The target is a DNA binding domain-containing protein of the excisionase family, from Brevibacterium.

Target sequence: MNTTKEAQEPLTLSSQEAAAMIPMGINQFRAAVRRGEIPHVKLGTKIRIPRRRFLDFINGEEES

Starting antibody Fv, with heavy chain (HC) and light chain (LC) each numbered sequentially: VH: QVQLVQSGAEVKKPGASVKVSCKASGYTFIFGFIHWVRQAPGQGLEWMGYIMPLNDVTKYNEKFKGKATMTSDTSASTAYMELSSLRSDDTAVYYCARAVGGLGSHLDYWGQGTTVTVSS VL: DIVMTQSPSTLSASVGDRVTITCKASQSVNNYLAWYQQKPGKAPKLLISDASTLQSGVPSRFSGSGSGTEFTLTISSLQPDDFATYFCQQYYSLPRTFGQGTKLEIK

In silico complex, binder last:
Amino acid sequence: MNTTKEAQEPLTLSSQEAAAMIPMGINQFRAAVRRGEIPHVKLGTKIRIPRRRFLDFINGEEES
Amino acid sequence: QVQLVQSGAEVKKPGASVKVSCKASGYTFIFGFIHWVRQAPGQGLEWMGYIMPLNDVTKYNEKFKGKATMTSDTSASTAYMELSSLRSDDTAVYYCARAVGGLGSHLDYWGQGTTVTVSS
Amino acid sequence: DIVMTQSPSTLSASVGDRVTITCKASQSVNNYLAWYQQKPGKAPKLLISDASTLQSGVPSRFSGSGSGTEFTLTISSLQPDDFATYFCQQYYSLPRTFGQGTKLEIK
């Protein structure tokens, strides 16, 4: 069975999904997003976390 | 509000070392890249490197590899830079500065600078 | 390393003047360019990020433009508080590099 269609990861994460990757509560995470400390995009009133940018961010990559 | 407060001025002899501190407040310390920038007397600004406190990943300007060592202490919300084997041309003001918000971010808040003077 | 070259090195101007400072990159930095202001004995202060985005709390008389290899900082009507040294910085690639600075002096 080919898993290619199931292997593609979402381009963005929810705040809950992103917060689960670090030792931080969701309320602290959301506060950090509001302060601009975490990579994010606004889609109307919703906040999404760009997956690649966030993973680079938590791995300590600042510039490519 | 966001503030970076650096340790005080240092006067050192050639061959000594110095450790400059940069205490952060007003933001989530582990999410701020802390960059170090030097400015020799009457000169421009020179990027030395950064540390990411979340995982202690560092990147150094090749010019300062072996000269500078960057560390952090998350429990104290403080970043450090140690300069070893000091020479007179290490005399400069050393700044820490913060970058947040992801890849390719600018330096939005700066410490007041720490003057290191190396003289015999 | 990407070399950032500012012009002029020194600029004399009067209050009320429009001034322009240029920063050239040795290769494209897209829009990953910041402008900083530094007064004697003080740390640099961010004015403009991403070539043209004005930092919160910075007066609207400051503006930035350009992309790729050529960038300008413009002060539309010079004020006494604006006499300082100005630096551009690229953050497209490591090592980050600054221009050599432009000293803006009162005429």

Nothing here is measured; all structures and effects on binding are model predictions.

Replacing R with N at LC position 96 produces looser predicted binding than that of the starting design. In CDR-L3, LC R96 forms a salt bridge with target E62. Asparagine is shorter and uncharged, so loss of this pairing is a likely cause, although the variant cannot be placed reliably on the target. The arginine stays.

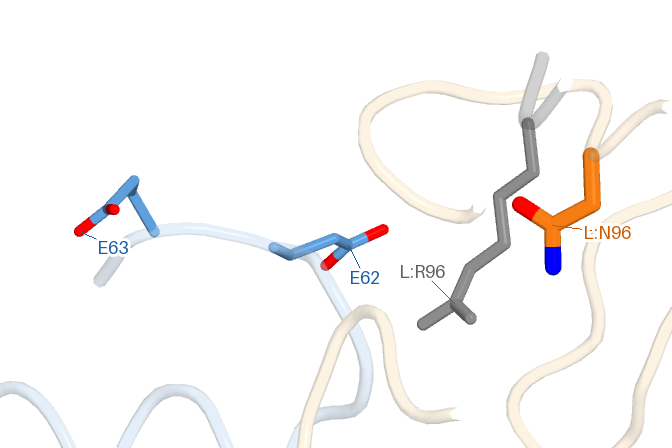
R (gray) to N (orange) at LC position 96, with target E62 and E63 in blue. Throughout, dashed lines are the polar contacts of just the one model drawn; only those that persist from model to model count as bonds in the text.

If the binder acquires M to N at HC position 52, the complex is predicted to be about as stable as before. The CDR-H2 methionine rests against target F57 and G60, whereas asparagine hydrogen bonds to the backbone of target I58. The binder also shifts: HC L54 reaches target I22 and P23, HC F33 trades target F57 for N59, and HC F31 leaves target A32 and E37. These gains and losses may cancel, and the replacement is not kept.

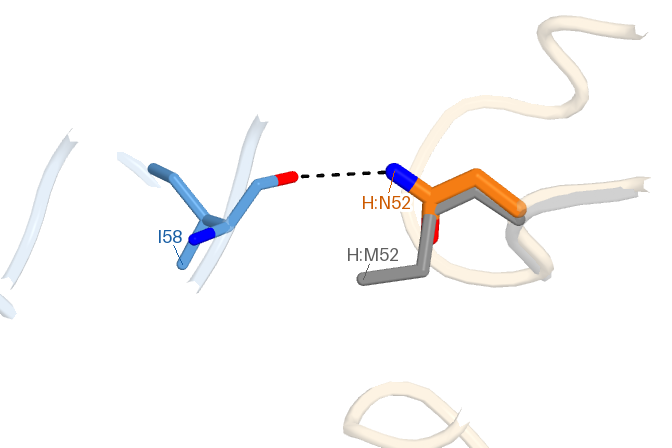
M to N at HC position 52 beside target I58, with the earlier binder superposed on the new pose.

Set against the starting design, the variant with G to Y at HC position 104 is roughly equivalent in predicted binding. The CDR-H3 glycine only grazes target E62 and E63, and tyrosine does no more than brush E63. The added ring apparently finds little to hold, and the starting design remains the best so far.

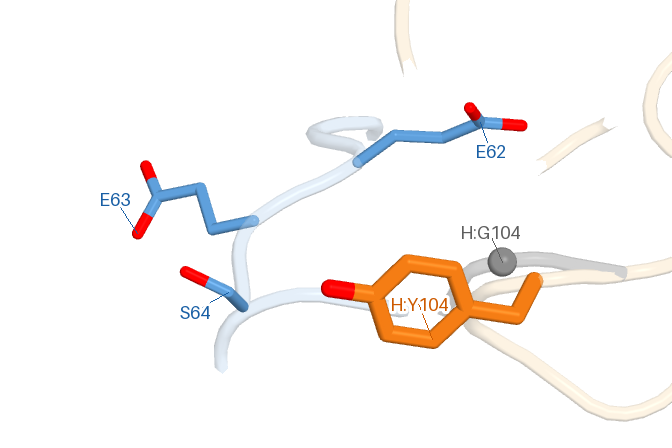
G to Y at HC position 104, with target E62, E63 and S64.

When F to W at HC position 31 and S to H at HC position 105 are modeled together, the complex is destabilized. HC F31, in CDR-H1, sits in a largely hydrophobic patch formed by target I22, M24, A32, E37, I38 and F57, while HC S105, in CDR-H3, just skims target E62. Tryptophan may be too large for the patch, but the variant's pose is uncertain and neither replacement is isolated. Both are dropped.

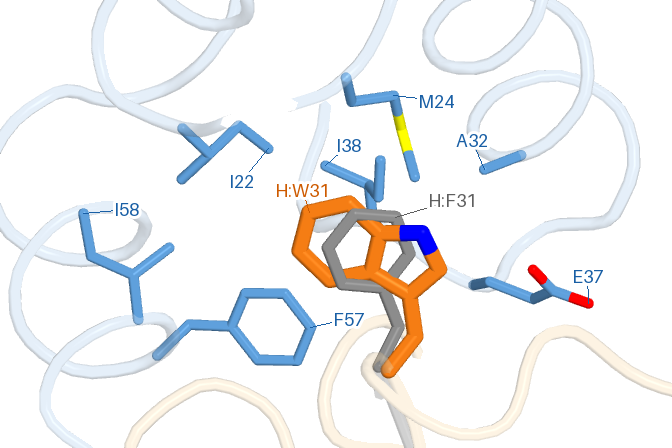
F to W at HC position 31, among target residues including M24, I38 and F57.

Predicted binding after F to L at HC position 31 is far better than that of the starting design. Leucine keeps the contacts with target M24, E37, I38 and F57 and gives up I22 and A32, while HC L54 now settles against target I22 and P23. A smaller, branched hydrophobic side chain may let CDR-H1 and CDR-H2 seat together more comfortably. This variant becomes the best design so far.

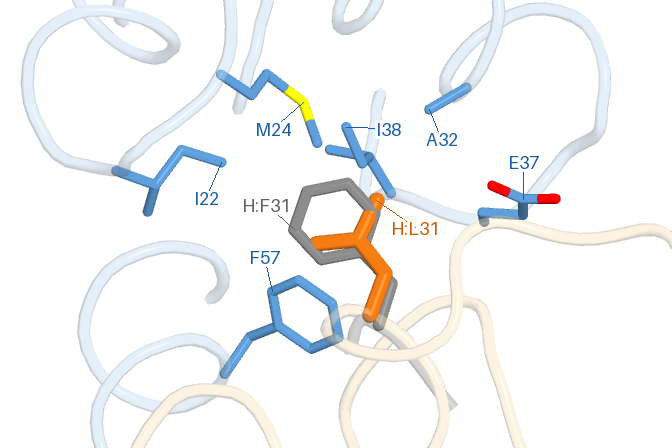
F to L at HC position 31, with target I22, M24, A32, E37, I38 and F57.

Replacing I with H at HC position 30 produces looser predicted binding than that of the best design so far. The CDR-H1 isoleucine lies at the edge of target P23 and M24, and histidine retains only a glancing contact with M24. Farther away, HC F33 loses target E61 and E62, and HC Y50 loses its hydrogen bond to the target E62 backbone. The small local change does not readily explain the result, and isoleucine is retained.

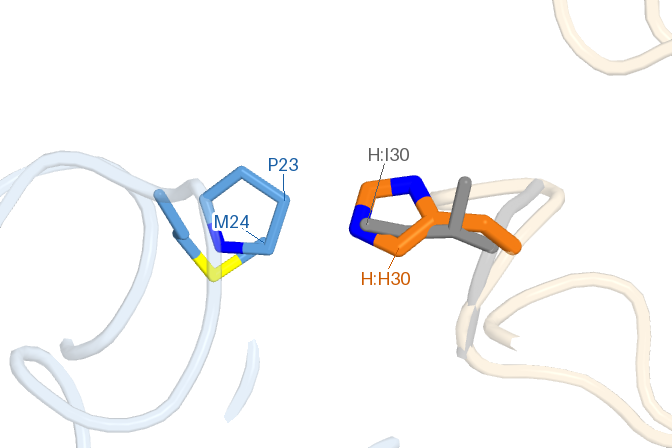
I to H at HC position 30, with target P23 and M24.

With F to L at HC position 33 and R to Y at LC position 96, the complex is expected to be less stable. The CDR-H1 phenylalanine spans target F57, G60, E61 and E62, whereas leucine hardly reaches F57. LC Y96 makes no lasting contact in place of the salt bridge to target E62. The HC K59 salt bridge to target E61 and the HC Y50 bond to the target E62 backbone also disappear. The pair seems to loosen the hold on the target's acidic tail and is discarded.

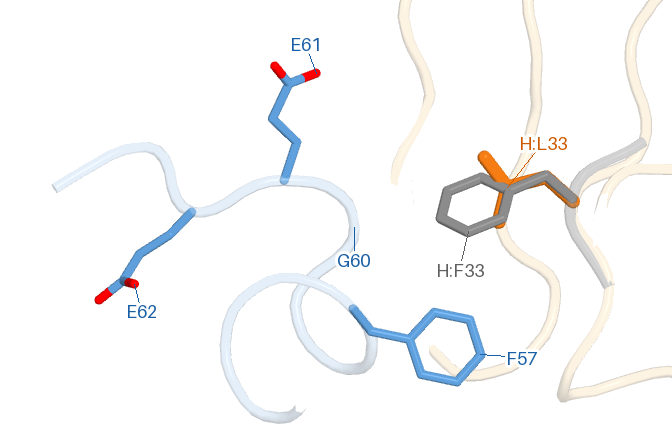
F to L at HC position 33, with target F57, G60, E61 and E62.

The variant with I to M at HC position 34 and G to Y at HC position 104, set against the best design so far, is superior in predicted binding. Neither residue at HC position 34 steadily touches the target, but HC Y104 now lies against target E62 and hydrogen bonds to it. HC K59 gains packing with target E61, while HC F33 loses target E61 and E62 and HC Y50 loses its bond to the E62 backbone. Because the tyrosine alone is neutral in the starting design, the benefit could come from HC M34, or from the tyrosine acting with HC M34 or L31. Both replacements are carried forward.

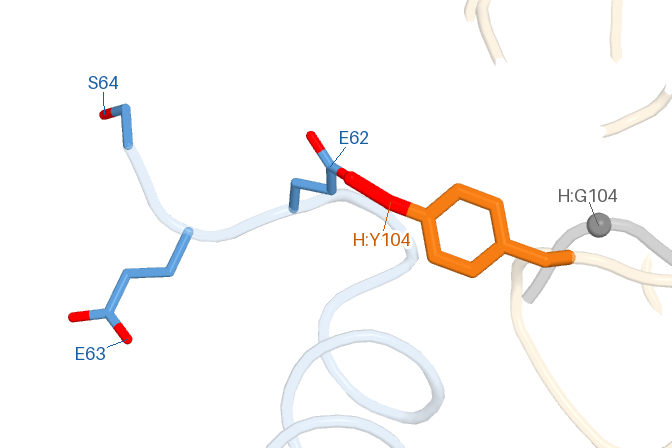
G to Y at HC position 104, shown beside target E62, E63 and S64.

When Y to F at HC position 50 is modeled, the complex is strongly destabilized. The CDR-H2 tyrosine hydrogen bonds to the backbone of target G60, which phenylalanine scarcely contacts. Target G60 also loses HC M52 as a packing partner and gains HC L103. Since only a hydroxyl group is removed, its hydrogen bond appears to be an important anchor. The tyrosine stays.

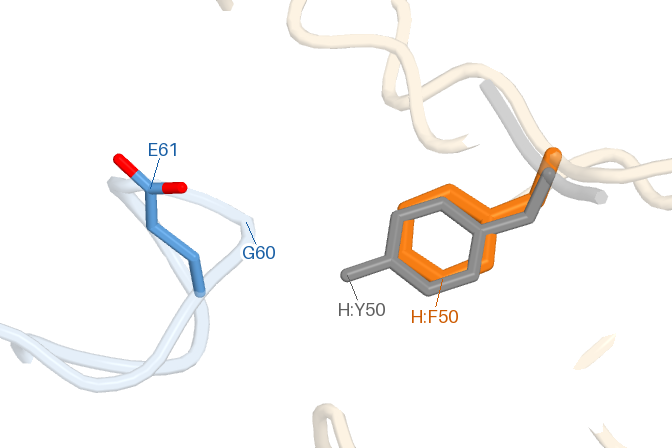
Y to F at HC position 50, with target G60 and E61.

Computed binding after Y to N at HC position 50 and G to V at HC position 101 is far worse than that of the best design so far. Asparagine loses the bond to target G60, probably for lack of reach. In CDR-H3, valine leans on target E37 and P39 but lacks the glycine's backbone-to-backbone hydrogen bond with E37. Packing of HC V100 on target E37 and of HC K59 on target E61 is lost as well. Either missing bond could contribute, and neither replacement is kept.

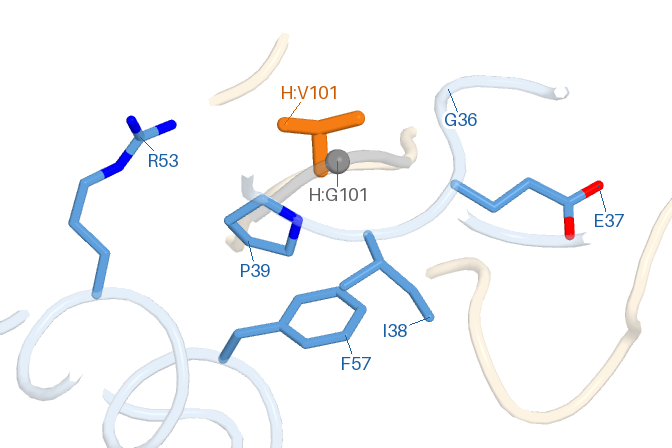
G to V at HC position 101, with target residues including E37, I38 and P39.

Replacing Y with N at HC position 27 and I with W at HC position 30 produces much looser predicted binding. Both original CDR-H1 residues are peripheral, with HC Y27 just reaching target E37 and HC I30 just reaching target P23. Such faint contacts do not account for the loss, and the variant has no dependable pose. The tyrosine may support the loop's shape, or tryptophan may crowd the interface. The pair is set aside.

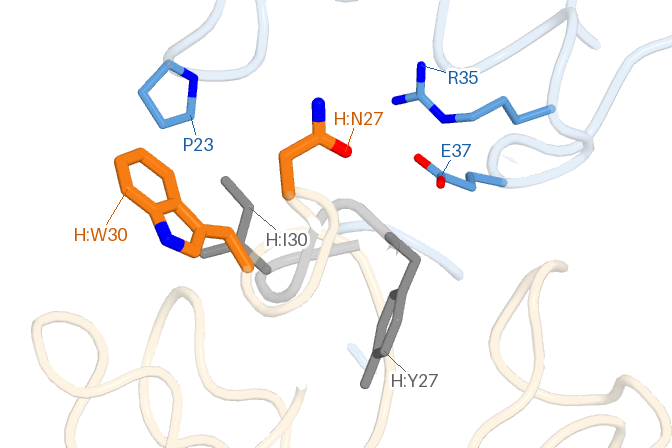
Y to N at HC position 27 and I to W at HC position 30, superposed on the earlier pose, with target P23, R35 and E37.

If the binder acquires T to D at HC position 28 and Y to E at HC position 50, the complex is predicted to be far less stable. HC T28, in CDR-H1, hydrogen bonds to target R35 and E37, and HC Y50 holds the target G60 backbone. The model settles on no clear arrangement for the variant. Beyond disturbing these bonds, the new carboxylates could be repelled by target E37 and the acidic tail. Neither is adopted.

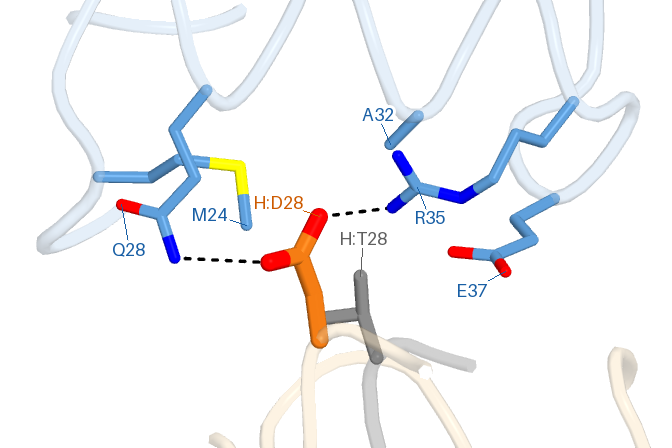
T to D at HC position 28, with target residues including A32, R35 and E37.

Against the best design so far, the variant with N to D at HC position 55 and G to P at HC position 101 is markedly inferior in predicted binding. HC N55, in CDR-H2, hydrogen bonds to the backbone of target I58 and N59, and HC G101 to that of target E37. Aspartate lacks the side-chain amide donor, and proline has no backbone NH and restricts the loop. Either could break these bonds, although the new contacts cannot be assigned with confidence. Both are dropped.

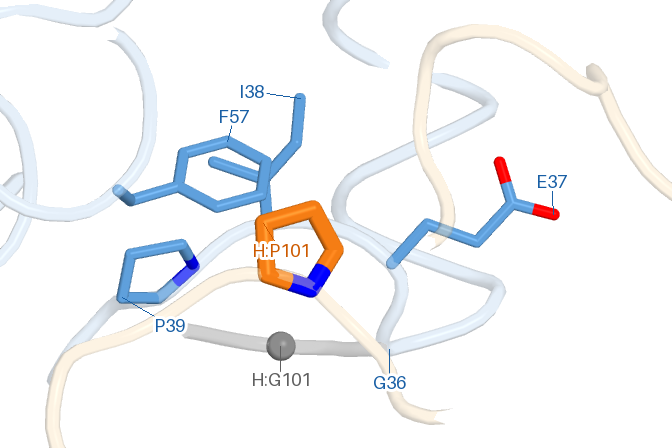
G to P at HC position 101, superposed on the earlier pose, with target G36 to P39 and F57.

When M to F at HC position 52 and S to R at HC position 105 are modeled, the complex is greatly stabilized. Phenylalanine keeps the methionine's contacts with target F57 and G60 and adds I58. Arginine lightly touches target E62, where serine has no stable contact. HC I30 now packs against target P23, and HC Y50 against target E62, regaining its bond to that backbone. HC V57 leaves target G60, and HC Y104 loses a hydrogen bond to target E62. The ring may cover the hydrophobic helix end better, and the positive charge may suit the acidic tail, but their shares cannot be separated. Both enter the best design so far.

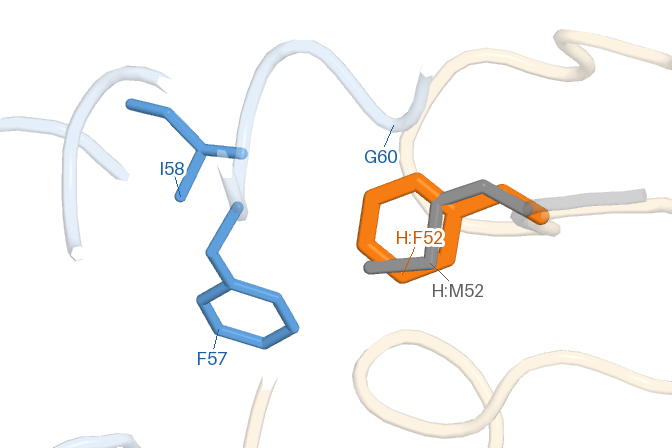
M to F at HC position 52, with target F57, I58 and G60.

Predicted binding after F to W at HC position 52 is far worse than that of the best design so far. Tryptophan still meets target F57 and G60 and adds hydrogen bonds to the backbone of target F57 and I58, but it no longer packs against I58. In CDR-L3, LC L94 loses both its packing and its backbone hydrogen bond with target E63. The larger ring may displace the target's tail at a cost that outweighs the new bonds. Phenylalanine is retained.

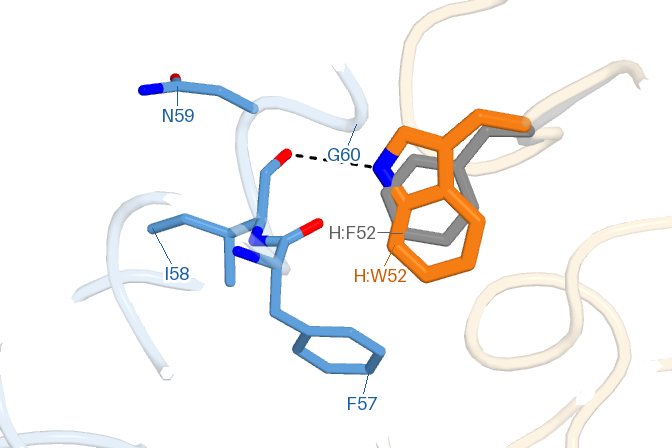
F to W at HC position 52, with target F57, I58, N59 and G60.

Replacing F with V at HC position 52 and L with G at LC position 94 produces much looser predicted binding. Valine keeps only a faint contact with target G60, and glycine gives up the leucine's hold on target E62 and E63. HC Y50 also loses target E62, while HC V57 moves from target E61 to G60 and HC Y104 regains a hydrogen bond to target E62. Lost packing at either replaced position could be responsible, and the variant is discarded.

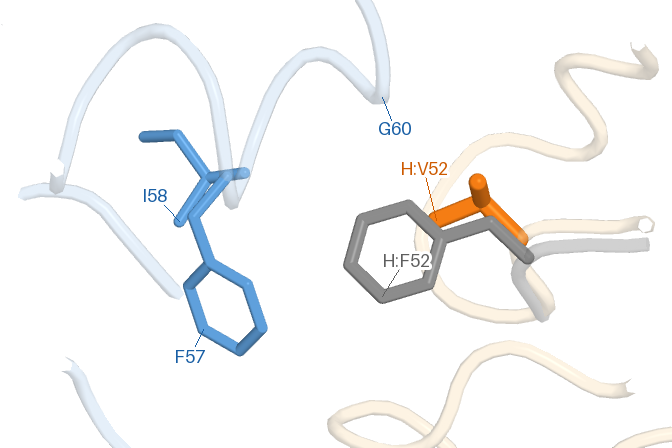
F to V at HC position 52, with target F57, I58 and G60.

The best design overall carries five HC replacements: F to L at position 31, I to M at 34, M to F at 52, G to Y at 104 and S to R at 105. It is predicted to bind far better than the starting design, and its interface is modeled with confidence.

Its sequence: VH: QVQLVQSGAEVKKPGASVKVSCKASGYTFILGFMHWVRQAPGQGLEWMGYIFPLNDVTKYNEKFKGKATMTSDTSASTAYMELSSLRSDDTAVYYCARAVGGLYRHLDYWGQGTTVTVSS VL: DIVMTQSPSTLSASVGDRVTITCKASQSVNNYLAWYQQKPGKAPKLLISDASTLQSGVPSRFSGSGSGTEFTLTISSLQPDDFATYFCQQYYSLPRTFGQGTKLEIK

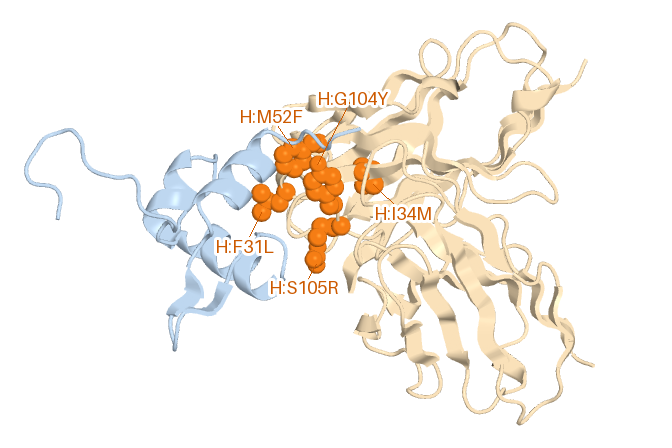
The whole final complex, with the target in pale blue, the binder in pale orange and the side chains that differ from the start as orange spheres.

The predictions favor a binder that covers the target's hydrophobic surface (I22, P23, M24, I38, F57 and I58) with nonpolar side chains of suitable size. Leucine is preferred to phenylalanine at HC position 31, and phenylalanine to tryptophan at HC position 52, with HC I30, F33 and L54 completing the cover. Around it, they favor keeping the hydrogen bonds of HC T28 to target R35 and E37, and of HC G101, N55 and Y50 to the target backbone, with the clearest evidence for the Y50 hydroxyl. The target's acidic tail is best met by the positive charges of HC K59 and LC R96, paired with target E61 and E62, while HC L103, HC Y104 and LC L94 lie along it. HC M34, Y104 and R105 belong to favorable pairs, but none is shown to help alone.

The predictions argue against removing the HC Y50 hydroxyl or the LC R96 charge, and against histidine at HC position 30 or tryptophan at HC position 52. Less directly, paired replacements caution against acidic residues at HC positions 28, 50 and 55, tryptophan at HC positions 30 and 31, valine or proline at HC position 101, and smaller side chains at HC positions 27 and 33 or LC position 94.